Replacing residues in an antibody against the JetD C-terminal domain

The starting design is an antibody Fv set against a Wadjet protein JetD C-terminal domain-containing protein from a Gammaproteobacteria bacterium. Every structure here is a model, and every verdict on binding is computed from the interface rather than measured.

Target: MIKLTYWGDIDADGFFILNEVRKYAPAITSFMMDRAVLELYQSPMVMENHTLALKELTLLTEQEYELYKSLNTGLFSGNRLEQEKIPLQYVQTQLRQWICETQ

Starting design: VH: EVQLVESGGGLVQPGRSLRLSCAASGFTLSSYAIHWVRQAPGKGLEWVSGIYAGGGLTDYADSVKGRFTISRDNAKNSLYLQMNSLRAEDTALYYCAKTDVGSSRKFELKYYWGQGTLVTVSS VL: DIQMTQSPSSLSASVGDRVTITCRASQSIGDYLNWFQHKPGKAPKLLIYGASNLASGVPSRFSGSGSGTDFTLTISSLQPEDFATYYCQQFPPNRPWTFGQGTKLEIK

This is the structural model for those sequences.
């Protein structure tokens, strides 16, 4: 069985895209779009202008939605973490762990 | 129940140091951004410093940068403000404050404040 | 840094009056604006978040409006417990937090 995972920027648009993809691929998981990544890589986060209004995003998991909701509260040093700002070695480690967990 | 309790305020001479504490209960301090906010007598609210969730990234108002240091002790679930080279204009009631969101999927912004600790800087 | 300017600095009103307080940001902050009520000897209390959302447990006589640079707090029918100082606060995206200088609301 092929396992699919989605990796986007950690921001409101990234979570919106994940929700939309789940309409077509309901079993897709998110990859490195979690609180642990933000806690490690806050320094390169940026702040984009958003409204505080949240979209429903009913296809997000509880943990994904909590992070989405948290992005604009000042909990972290910004509201957007770009994928390219995460060190490659960290990405490789996480990917190896994901491969092990899905076999 | 979320509670924040400040302590360590007092009367101190200019040029001296003081350390404020904020004891947190009902939540894990390192999981949230926590801030110091002060109010000088007859003045409005002024943000002083903050420490962000997780990795301990910090930020300071220009008026205190280089003199004040925010820190936390996760084992004691406590936040600190080390105030060095105190000046008369640092005289204020100092609050610690926490932001949070509600538990529902609907966005709800919440603030939690302590009752404050008074610092008086005077010769 | 963003500057927050409140108007008026003080206001006298009677119970039952409609009260309006304004806040202007030095540059656009979208809807990242809170209103706080502060009474002597108490911690600040959040009234309105994100320009127009009523905080939990706050009476419906409080309302907020505006976006960008100009914001308004309205109390539709003033009650005795509403005599306090009111602050607007810009919060994320700008760090540090920035407060307006306050508007003191007194009994006429």
């Amino acid at each position: 069985m092929i396992k699919l995972t989605y990796w986007g920027d950690i921001d409101a648009d990234g979570f919106f895209i994940l929700n939309e993809v789940r309409k077509y691929a309901p079993a897709i998981t998110s990859f490195m779009m979690d609180r642990a990544v933000l806690e490690l890589y806050q320094s390169p986060m940026v702040m984009e202008n958003h409204t505080l209004a949240l979209k429903e995003l009913t296809l997000l998991t509880e943990q994904e939605y909590e992070l989405y909701k948290s992005l604009n509260t000042g909990l972290f040093s910004g509201n957007r973490l770009e994928q390219e700002k995460i060190p490659l070695q960290y990405v490789q480690t996480q990917l190896r762990q994901w491969i092990c967990e899905t076999q | 129940e979320v509670q924040l309790v400040e302590s360590g305020g007092g009367l101190v001479q200019p040029g001296r140091s003081l350390r404020l504490s904020c004891a947190a209960s009902g939540f894990t301090l390192s999981s949230y951004a926590i801030h110091w906010v002060r109010q000088a007598p007859g003045k409005g609210l002024e943000w002083v410093s903050g420490i962000y969730a997780g990795g301990g990234l910090t930020d300071y108002a220009d008026s205190v940068k280089g003199r004040f240091t925010i820190s936390r002790d996760n084992a004691k679930n406590s936040l600190y403000l080390q105030m060095n080279s105190l000046r008369a204009e640092d005289t204020a009631l100092y609050y610690c404050a926490k932001t949070d969101v509600g538990s529902s999927r609907k966005f709800e912004l919440k603030y939690y404040w302590g009752q404050g600790t008074l610092v008086t800087v005077s010769s | 840094d963003i500057q927050m300017t409140q108007s008026p600095s003080s206001l006298s009103a009677s119970v039952g009056d409609r009260v309006t307080i304004t806040c202007r940001a030095s540059q656009s902050i979208g809807d990242y604006l809170n209103w706080f009520q502060h009474k002597p000897g108490k911690a600040p209390k959040l009234l309105i978040y994100g320009a127009s959302n009523l905080a939990s447990g706050v009476p419906s006589r409080f309302s907020g409006s505006g976006s960008g640079t100009d914001f308004t707090l309205t109390i539709s029918s003033l009650q005795p417990e509403d005599f306090a100082t009111y602050y607007c606060q810009q919060f994320p995206p700008n760090r540090p937090w920035t407060f307006g200088q306050g508007t003191k609301l007194e009994i006429k």

Heavy-chain residues are marked H:, light-chain residues L:, and target residues have no prefix. Each chain is numbered sequentially.

The Fv sits across several target loops and the helices beside them. CDR-H1 and CDR-H2 cover L75, F76 and S77 and form hydrogen bonds to R35 and Q42. CDR-H3 lies along Y65, K69 and T73, with H:F107 reaching L52 and L54. The light chain meets M47, H50, L52 and N72. Each mutant is made from the running best and compared with it, beginning with this design.

Problem. What happens with H:Y52Q in CDR-H2 and H:G102A in CDR-H3?

Solution. Predicted binding is far weaker, and the mutant cannot be placed reliably. H:Y52 rests against F76 and S77, while the H:G102 backbone hydrogen-bonds to K69. Losing the ring or stiffening the glycine turn could each be responsible.

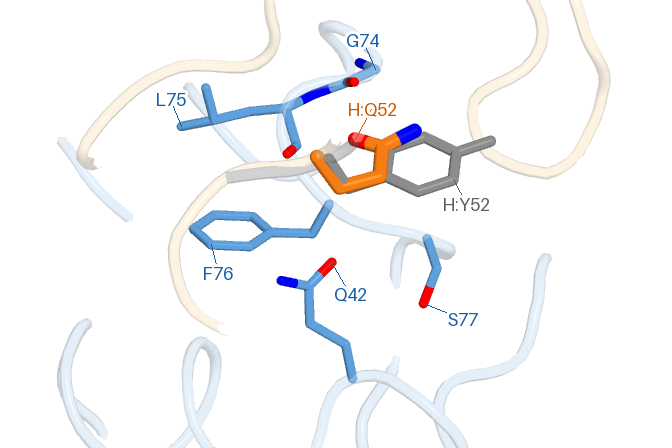
H:Y52Q near Q42, L75, F76 and S77, with the old side chain gray, the new one orange and target residues blue. Only one of the repeated predictions is pictured each time, with dashes for its possible hydrogen bonds; the text counts only contacts that most of the models share.

Problem. How does H:G54R in CDR-H2 fare with L:Y32D in CDR-L1?

Solution. The pair ranks far lower, with no dependable model of the complex. H:G54 only grazes E39, whereas L:Y32 contacts H50, L52 and N72. Both replacements introduce charge, and their effects cannot be separated.

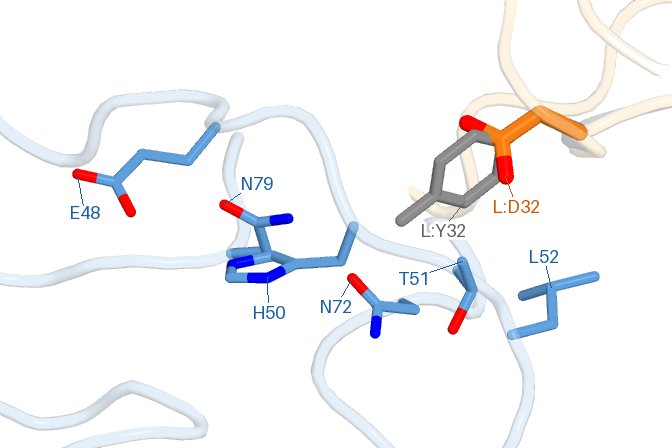
L:Y32D, laid onto the earlier pose, near H50, L52 and N72.

Problem. What does H:V101I do in CDR-H3?

Solution. It is predicted to be neutral. Isoleucine keeps valine's contacts with K69 and T73, reaches S70 and adds a backbone hydrogen bond to K69. The extra carbon evidently fits, but it is not carried forward.

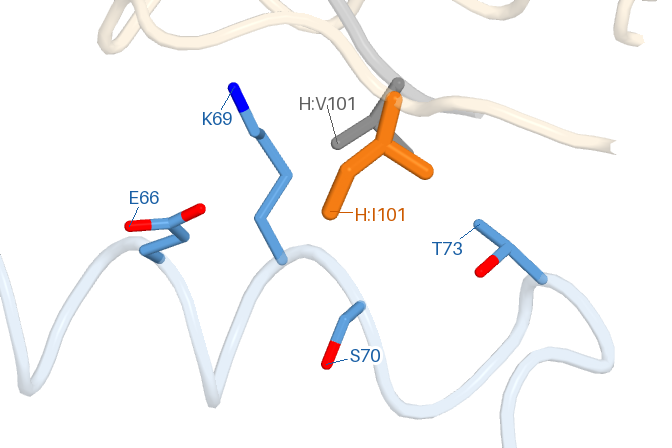
H:V101I near E66, K69, S70 and T73.

Problem. What is the effect of H:G54D in CDR-H2?

Solution. Predicted binding is about the same. Where glycine hardly meets the target, aspartate lies against F76 and hydrogen-bonds to the side chain and backbone of S77. Elsewhere, H:R105 gains a salt bridge to E62. The cost of stripping water from a carboxylate may offset these gains, and glycine stays.

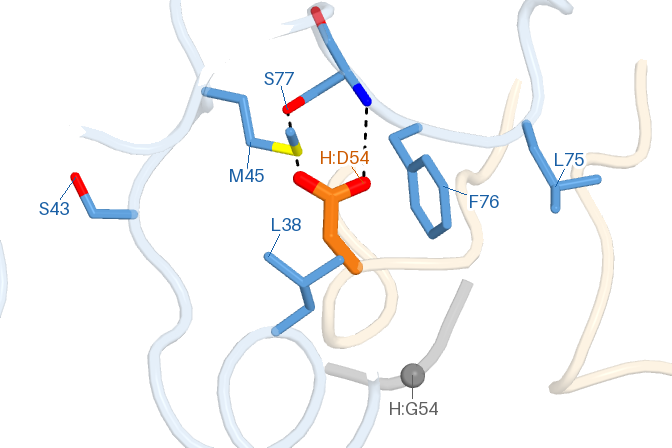
H:G54D near L75, F76 and S77, with the old binder laid onto the new pose.

Problem. How does a mutant with H:L57I in CDR-H2 and H:L109K in CDR-H3 compare?

Solution. It is a far poorer predicted binder, and its position on the target is uncertain. The original leucines lean on Q42 and T73, respectively. Lysine may bring an unpartnered charge to the T73 contact, though neither replacement is tested alone.

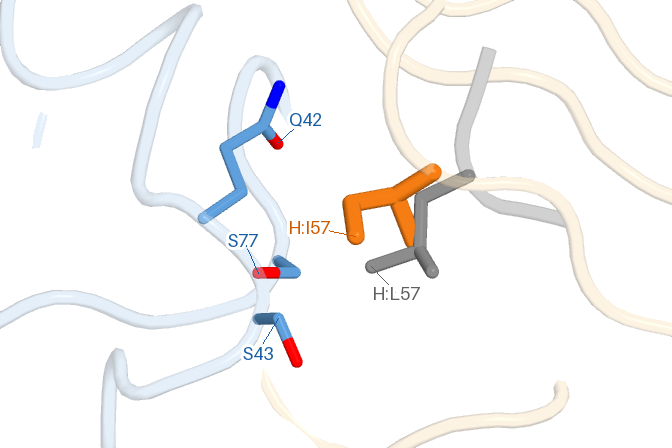
H:L57I near Q42, S43 and S77.

Problem. What follows from H:Y52L in CDR-H2 with L:D31Y and L:Y32R in CDR-L1?

Solution. The combination is predicted to be severely damaging, and no trustworthy complex emerges. It removes the ring beside F76 and alters both residues that hydrogen-bond to the backbone at H50 and L52. Two patches change at once, so no single replacement can be blamed.

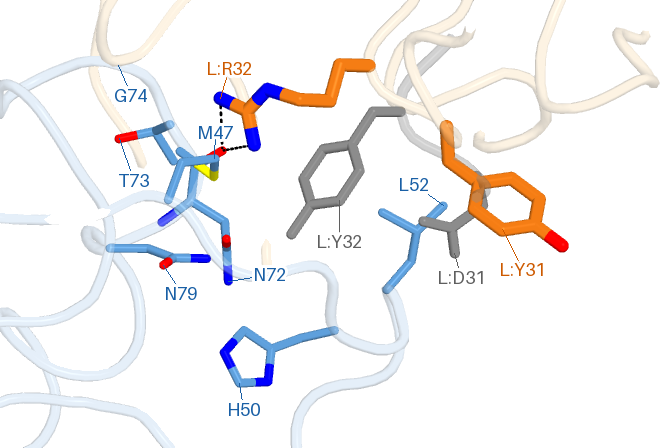
L:Y32R and L:D31Y near M47, H50, L52 and N72.

Problem. What about H:L57I in CDR-H2 with H:G102K and H:R105L in CDR-H3?

Solution. This mutant ranks lower. H:I57 contacts S43 instead of Q42, and H:K102 loses the backbone hydrogen bond to K69. H:L105 only brushes Y65, whereas arginine lies along it and makes hydrogen bonds to Y65 and the target's L57 backbone. The loosened CDR-H3 is a plausible cause.

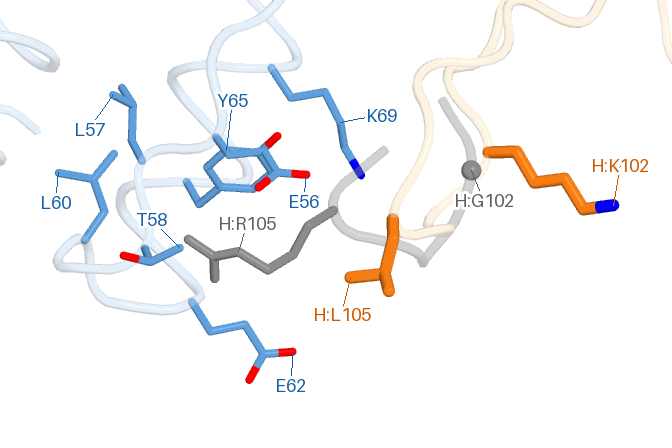
H:R105L and H:G102K near target residues L57, E62, Y65 and K69.

Problem. How does L:Y32T in CDR-L1 affect the design?

Solution. Predicted binding is stronger, and this mutant becomes the running best. Threonine gives up tyrosine's hydrogen bonds to N72 and the H50 backbone and simply nestles against H50 and T51. Meanwhile, H:V101 gains a backbone hydrogen bond to K69. Perhaps the rigid ring hinders seating, but the contacts alone do not explain the gain.

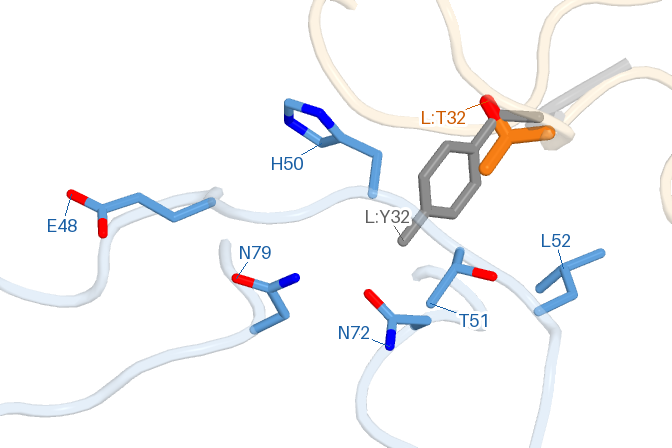
L:Y32T near H50, T51, L52 and N72.

Problem. What does H:G54Y in CDR-H2 do to this running best?

Solution. It is predicted to be deleterious. Glycine only skirts E39 and Q42, while tyrosine contacts R35, E39 and F76 and hydrogen-bonds to R35. However, H:S31 loses its backbone hydrogen bond to R35, so in this setting the ring may disturb an existing arrangement.

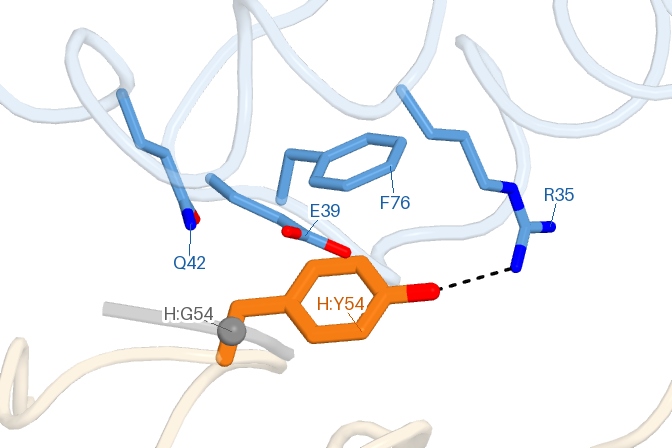
H:G54Y near R35, E39, Q42 and F76.

Problem. What results from H:G54R in CDR-H2 with L:F91Y in CDR-L3?

Solution. Predicted binding is much weaker, with no reliable placement. L:F91 sits against L52 and T73, where a hydroxyl may not fit. Both mutants carrying H:G54R fare badly, possibly through repulsion from R35, but each has a second replacement.

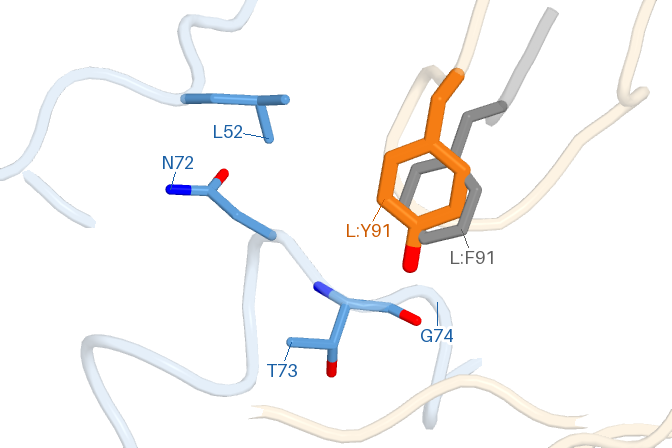
L:F91Y near L52, N72, T73 and G74.

Problem. How do H:V101I in CDR-H3, L:T32R in CDR-L1 and L:P92N in CDR-L3 perform together?

Solution. They give a better predicted binder, and all three enter the running best. H:I101 extends its contacts to S70 and L75. L:R32 lies along M47 and L52 and restores hydrogen bonds to N72 and the H50 backbone, perhaps because a flexible side chain reaches them more easily than tyrosine. L:N92, like the proline before it, makes little contact. H:T99 and H:L109 settle against L75 and T73, while H:R105 loses two hydrogen bonds to the target backbone. The credit cannot be divided, but arginine at L:32 is compatible with a favorable prediction.

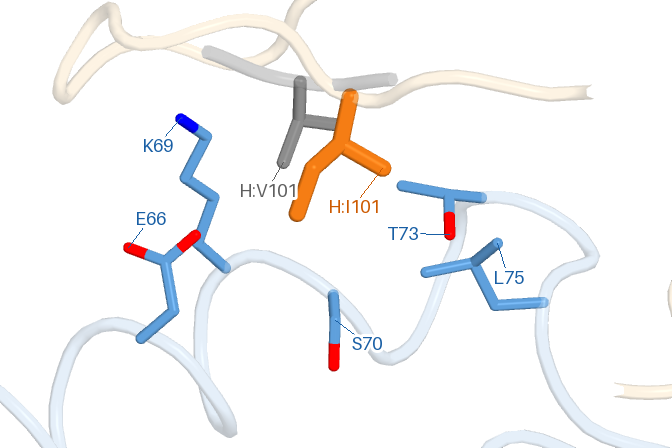
H:V101I near K69, S70, T73 and L75.

Problem. What happens when H:G54Y in CDR-H2 is paired with L:N94P in CDR-L3?

Solution. The mutant ranks higher and becomes the running best. H:Y54 fills the space among R35, L38, E39 and F76. H:S31 again loses its backbone bond to R35, but now the side chains of H:S30 and H:S31 both hydrogen-bond to that arginine. L:P94 gives up asparagine's contact with M47 and may stiffen its loop, while L:F91 gains contact with T73. Since H:G54Y alone ranks lower in an earlier design, the gain may come from the proline or depend on the changed background.

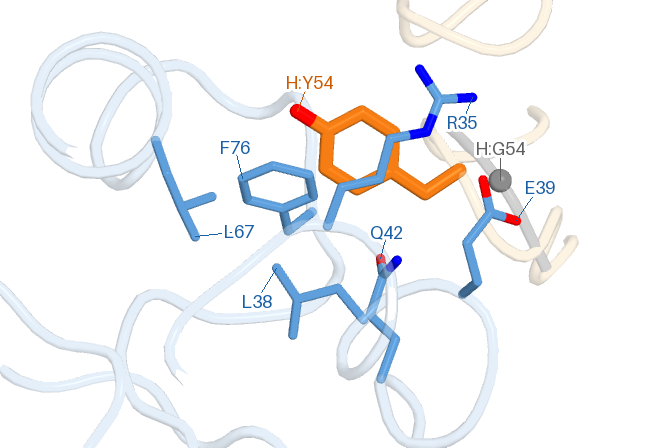
H:G54Y near R35, L38, E39 and F76.

Problem. What is the effect of H:Y52F in CDR-H2?

Solution. It is predicted to be tolerated, with no real change in rank. Phenylalanine keeps the contacts with L75, F76 and S77, and H:G55 gains a backbone hydrogen bond to E39. The hydroxyl appears dispensable, though the running best keeps tyrosine.

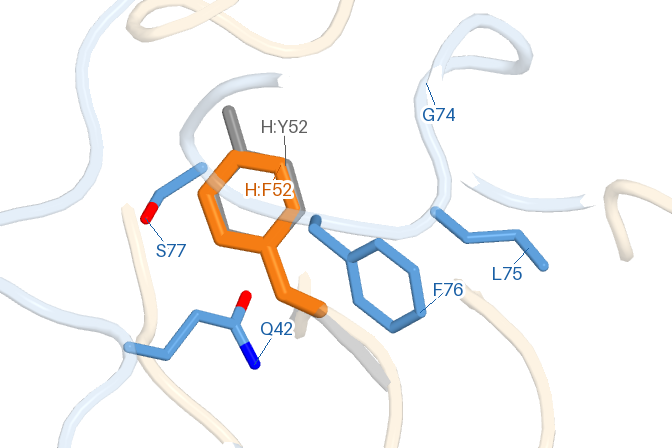
H:Y52F near L75, F76 and S77.

Problem. How does H:A33I in CDR-H1 fare?

Solution. Predicted binding is weaker. Both side chains touch L75, so the extra bulk finds no new partner. Crowding is a reasonable guess, although the contacts do not show it.

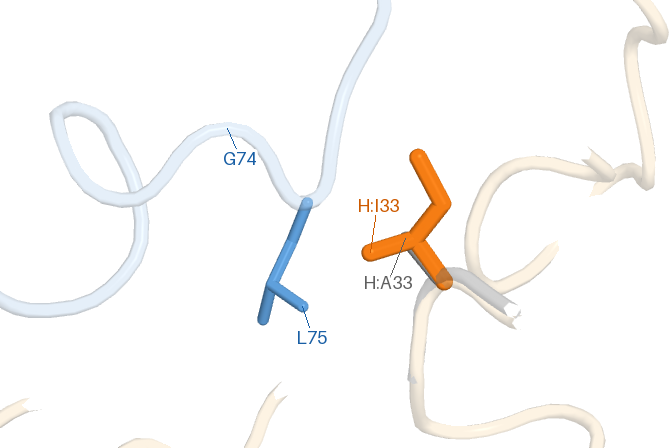
H:A33I near G74 and L75.

Problem. What does H:Y54W do in CDR-H2?

Solution. It is predicted to be neutral and is not kept. Tryptophan retains R35, L38, E39 and F76 and also reaches L67. The site seems to accept either ring without rewarding the larger one.

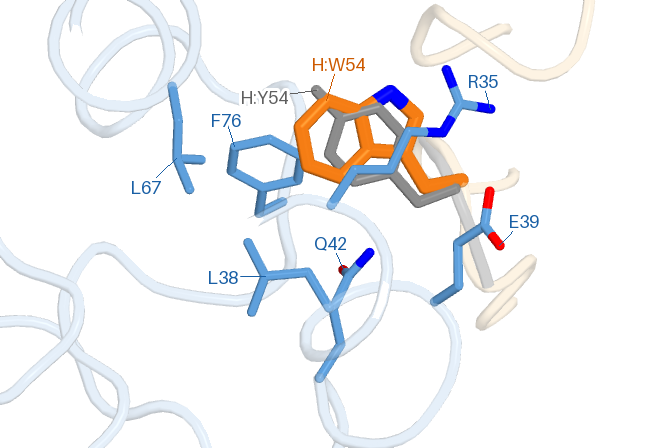
H:Y54W near R35, L38, E39, L67 and F76.

Problem. What comes of H:T99Y and H:S103D, both in CDR-H3?

Solution. The mutant ranks far lower. H:Y99 keeps threonine's contact with L75 and hydrogen-bonds to the T73 backbone, but H:Y32 loses L75 and H:L109 loses T73. H:D103 makes only glancing contact with E66 and K69. The ring may displace its neighbors, or the carboxylate may be repelled by E66. New hydrogen bonds from H:R105 and L:D31 do not compensate.

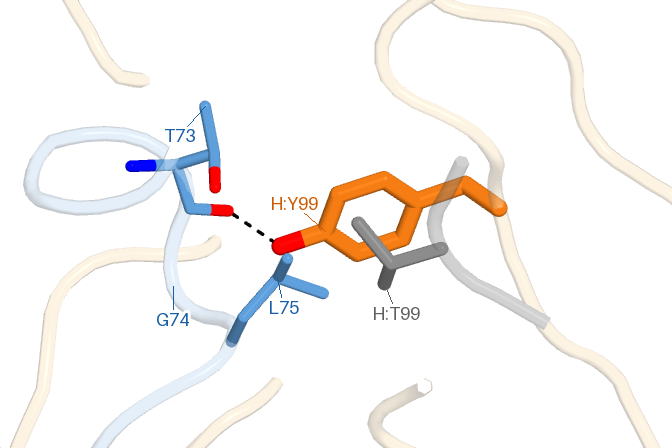
H:T99Y near T73, G74 and L75.

The best design overall carries H:G54Y, H:V101I, L:Y32R, L:P92N and L:N94P. It ranks far higher than the start, and its interface is predicted with confidence.

Final design: VH: EVQLVESGGGLVQPGRSLRLSCAASGFTLSSYAIHWVRQAPGKGLEWVSGIYAYGGLTDYADSVKGRFTISRDNAKNSLYLQMNSLRAEDTALYYCAKTDIGSSRKFELKYYWGQGTLVTVSS VL: DIQMTQSPSSLSASVGDRVTITCRASQSIGDRLNWFQHKPGKAPKLLIYGASNLASGVPSRFSGSGSGTDFTLTISSLQPEDFATYYCQQFNPPRPWTFGQGTKLEIK

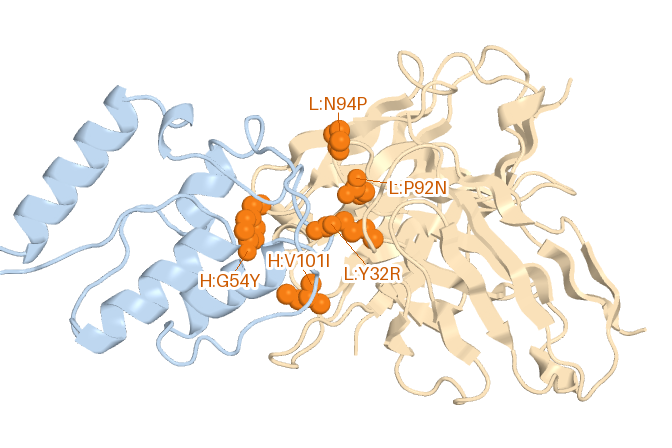
The final complex, with the target pale blue, the binder pale orange and side chains that differ from the start as orange spheres.

The predictions favor a close fit around the target loop from T73 to S77. That means an aromatic ring at H:52, a small side chain at H:33, valine or isoleucine at H:101, and retaining H:T99, H:L109 and L:F91. Along the helix bearing Y65 and K69, they favor keeping the backbone hydrogen bonds of H:G102, H:S104 and H:R105, with H:F107 covering L52 and L54.

Beside R35, L38 and F76, tyrosine or tryptophan suits H:54 in the final background, where H:S30 and H:S31 hold R35. At the H50 loop, threonine at L:32 is favored over tyrosine, and arginine serves there in the best design, alongside L:N92 and L:P94.

The predictions argue against added bulk at H:33. With less certainty, because these replacements come only in combination, they also argue against a large ring at H:99, loss of the ring at H:52, replacement of H:G102, and positive charge at H:54 or H:109. Extra contacts alone do not ensure stronger predicted binding, so each replacement is best judged together with what its neighbors gain or lose.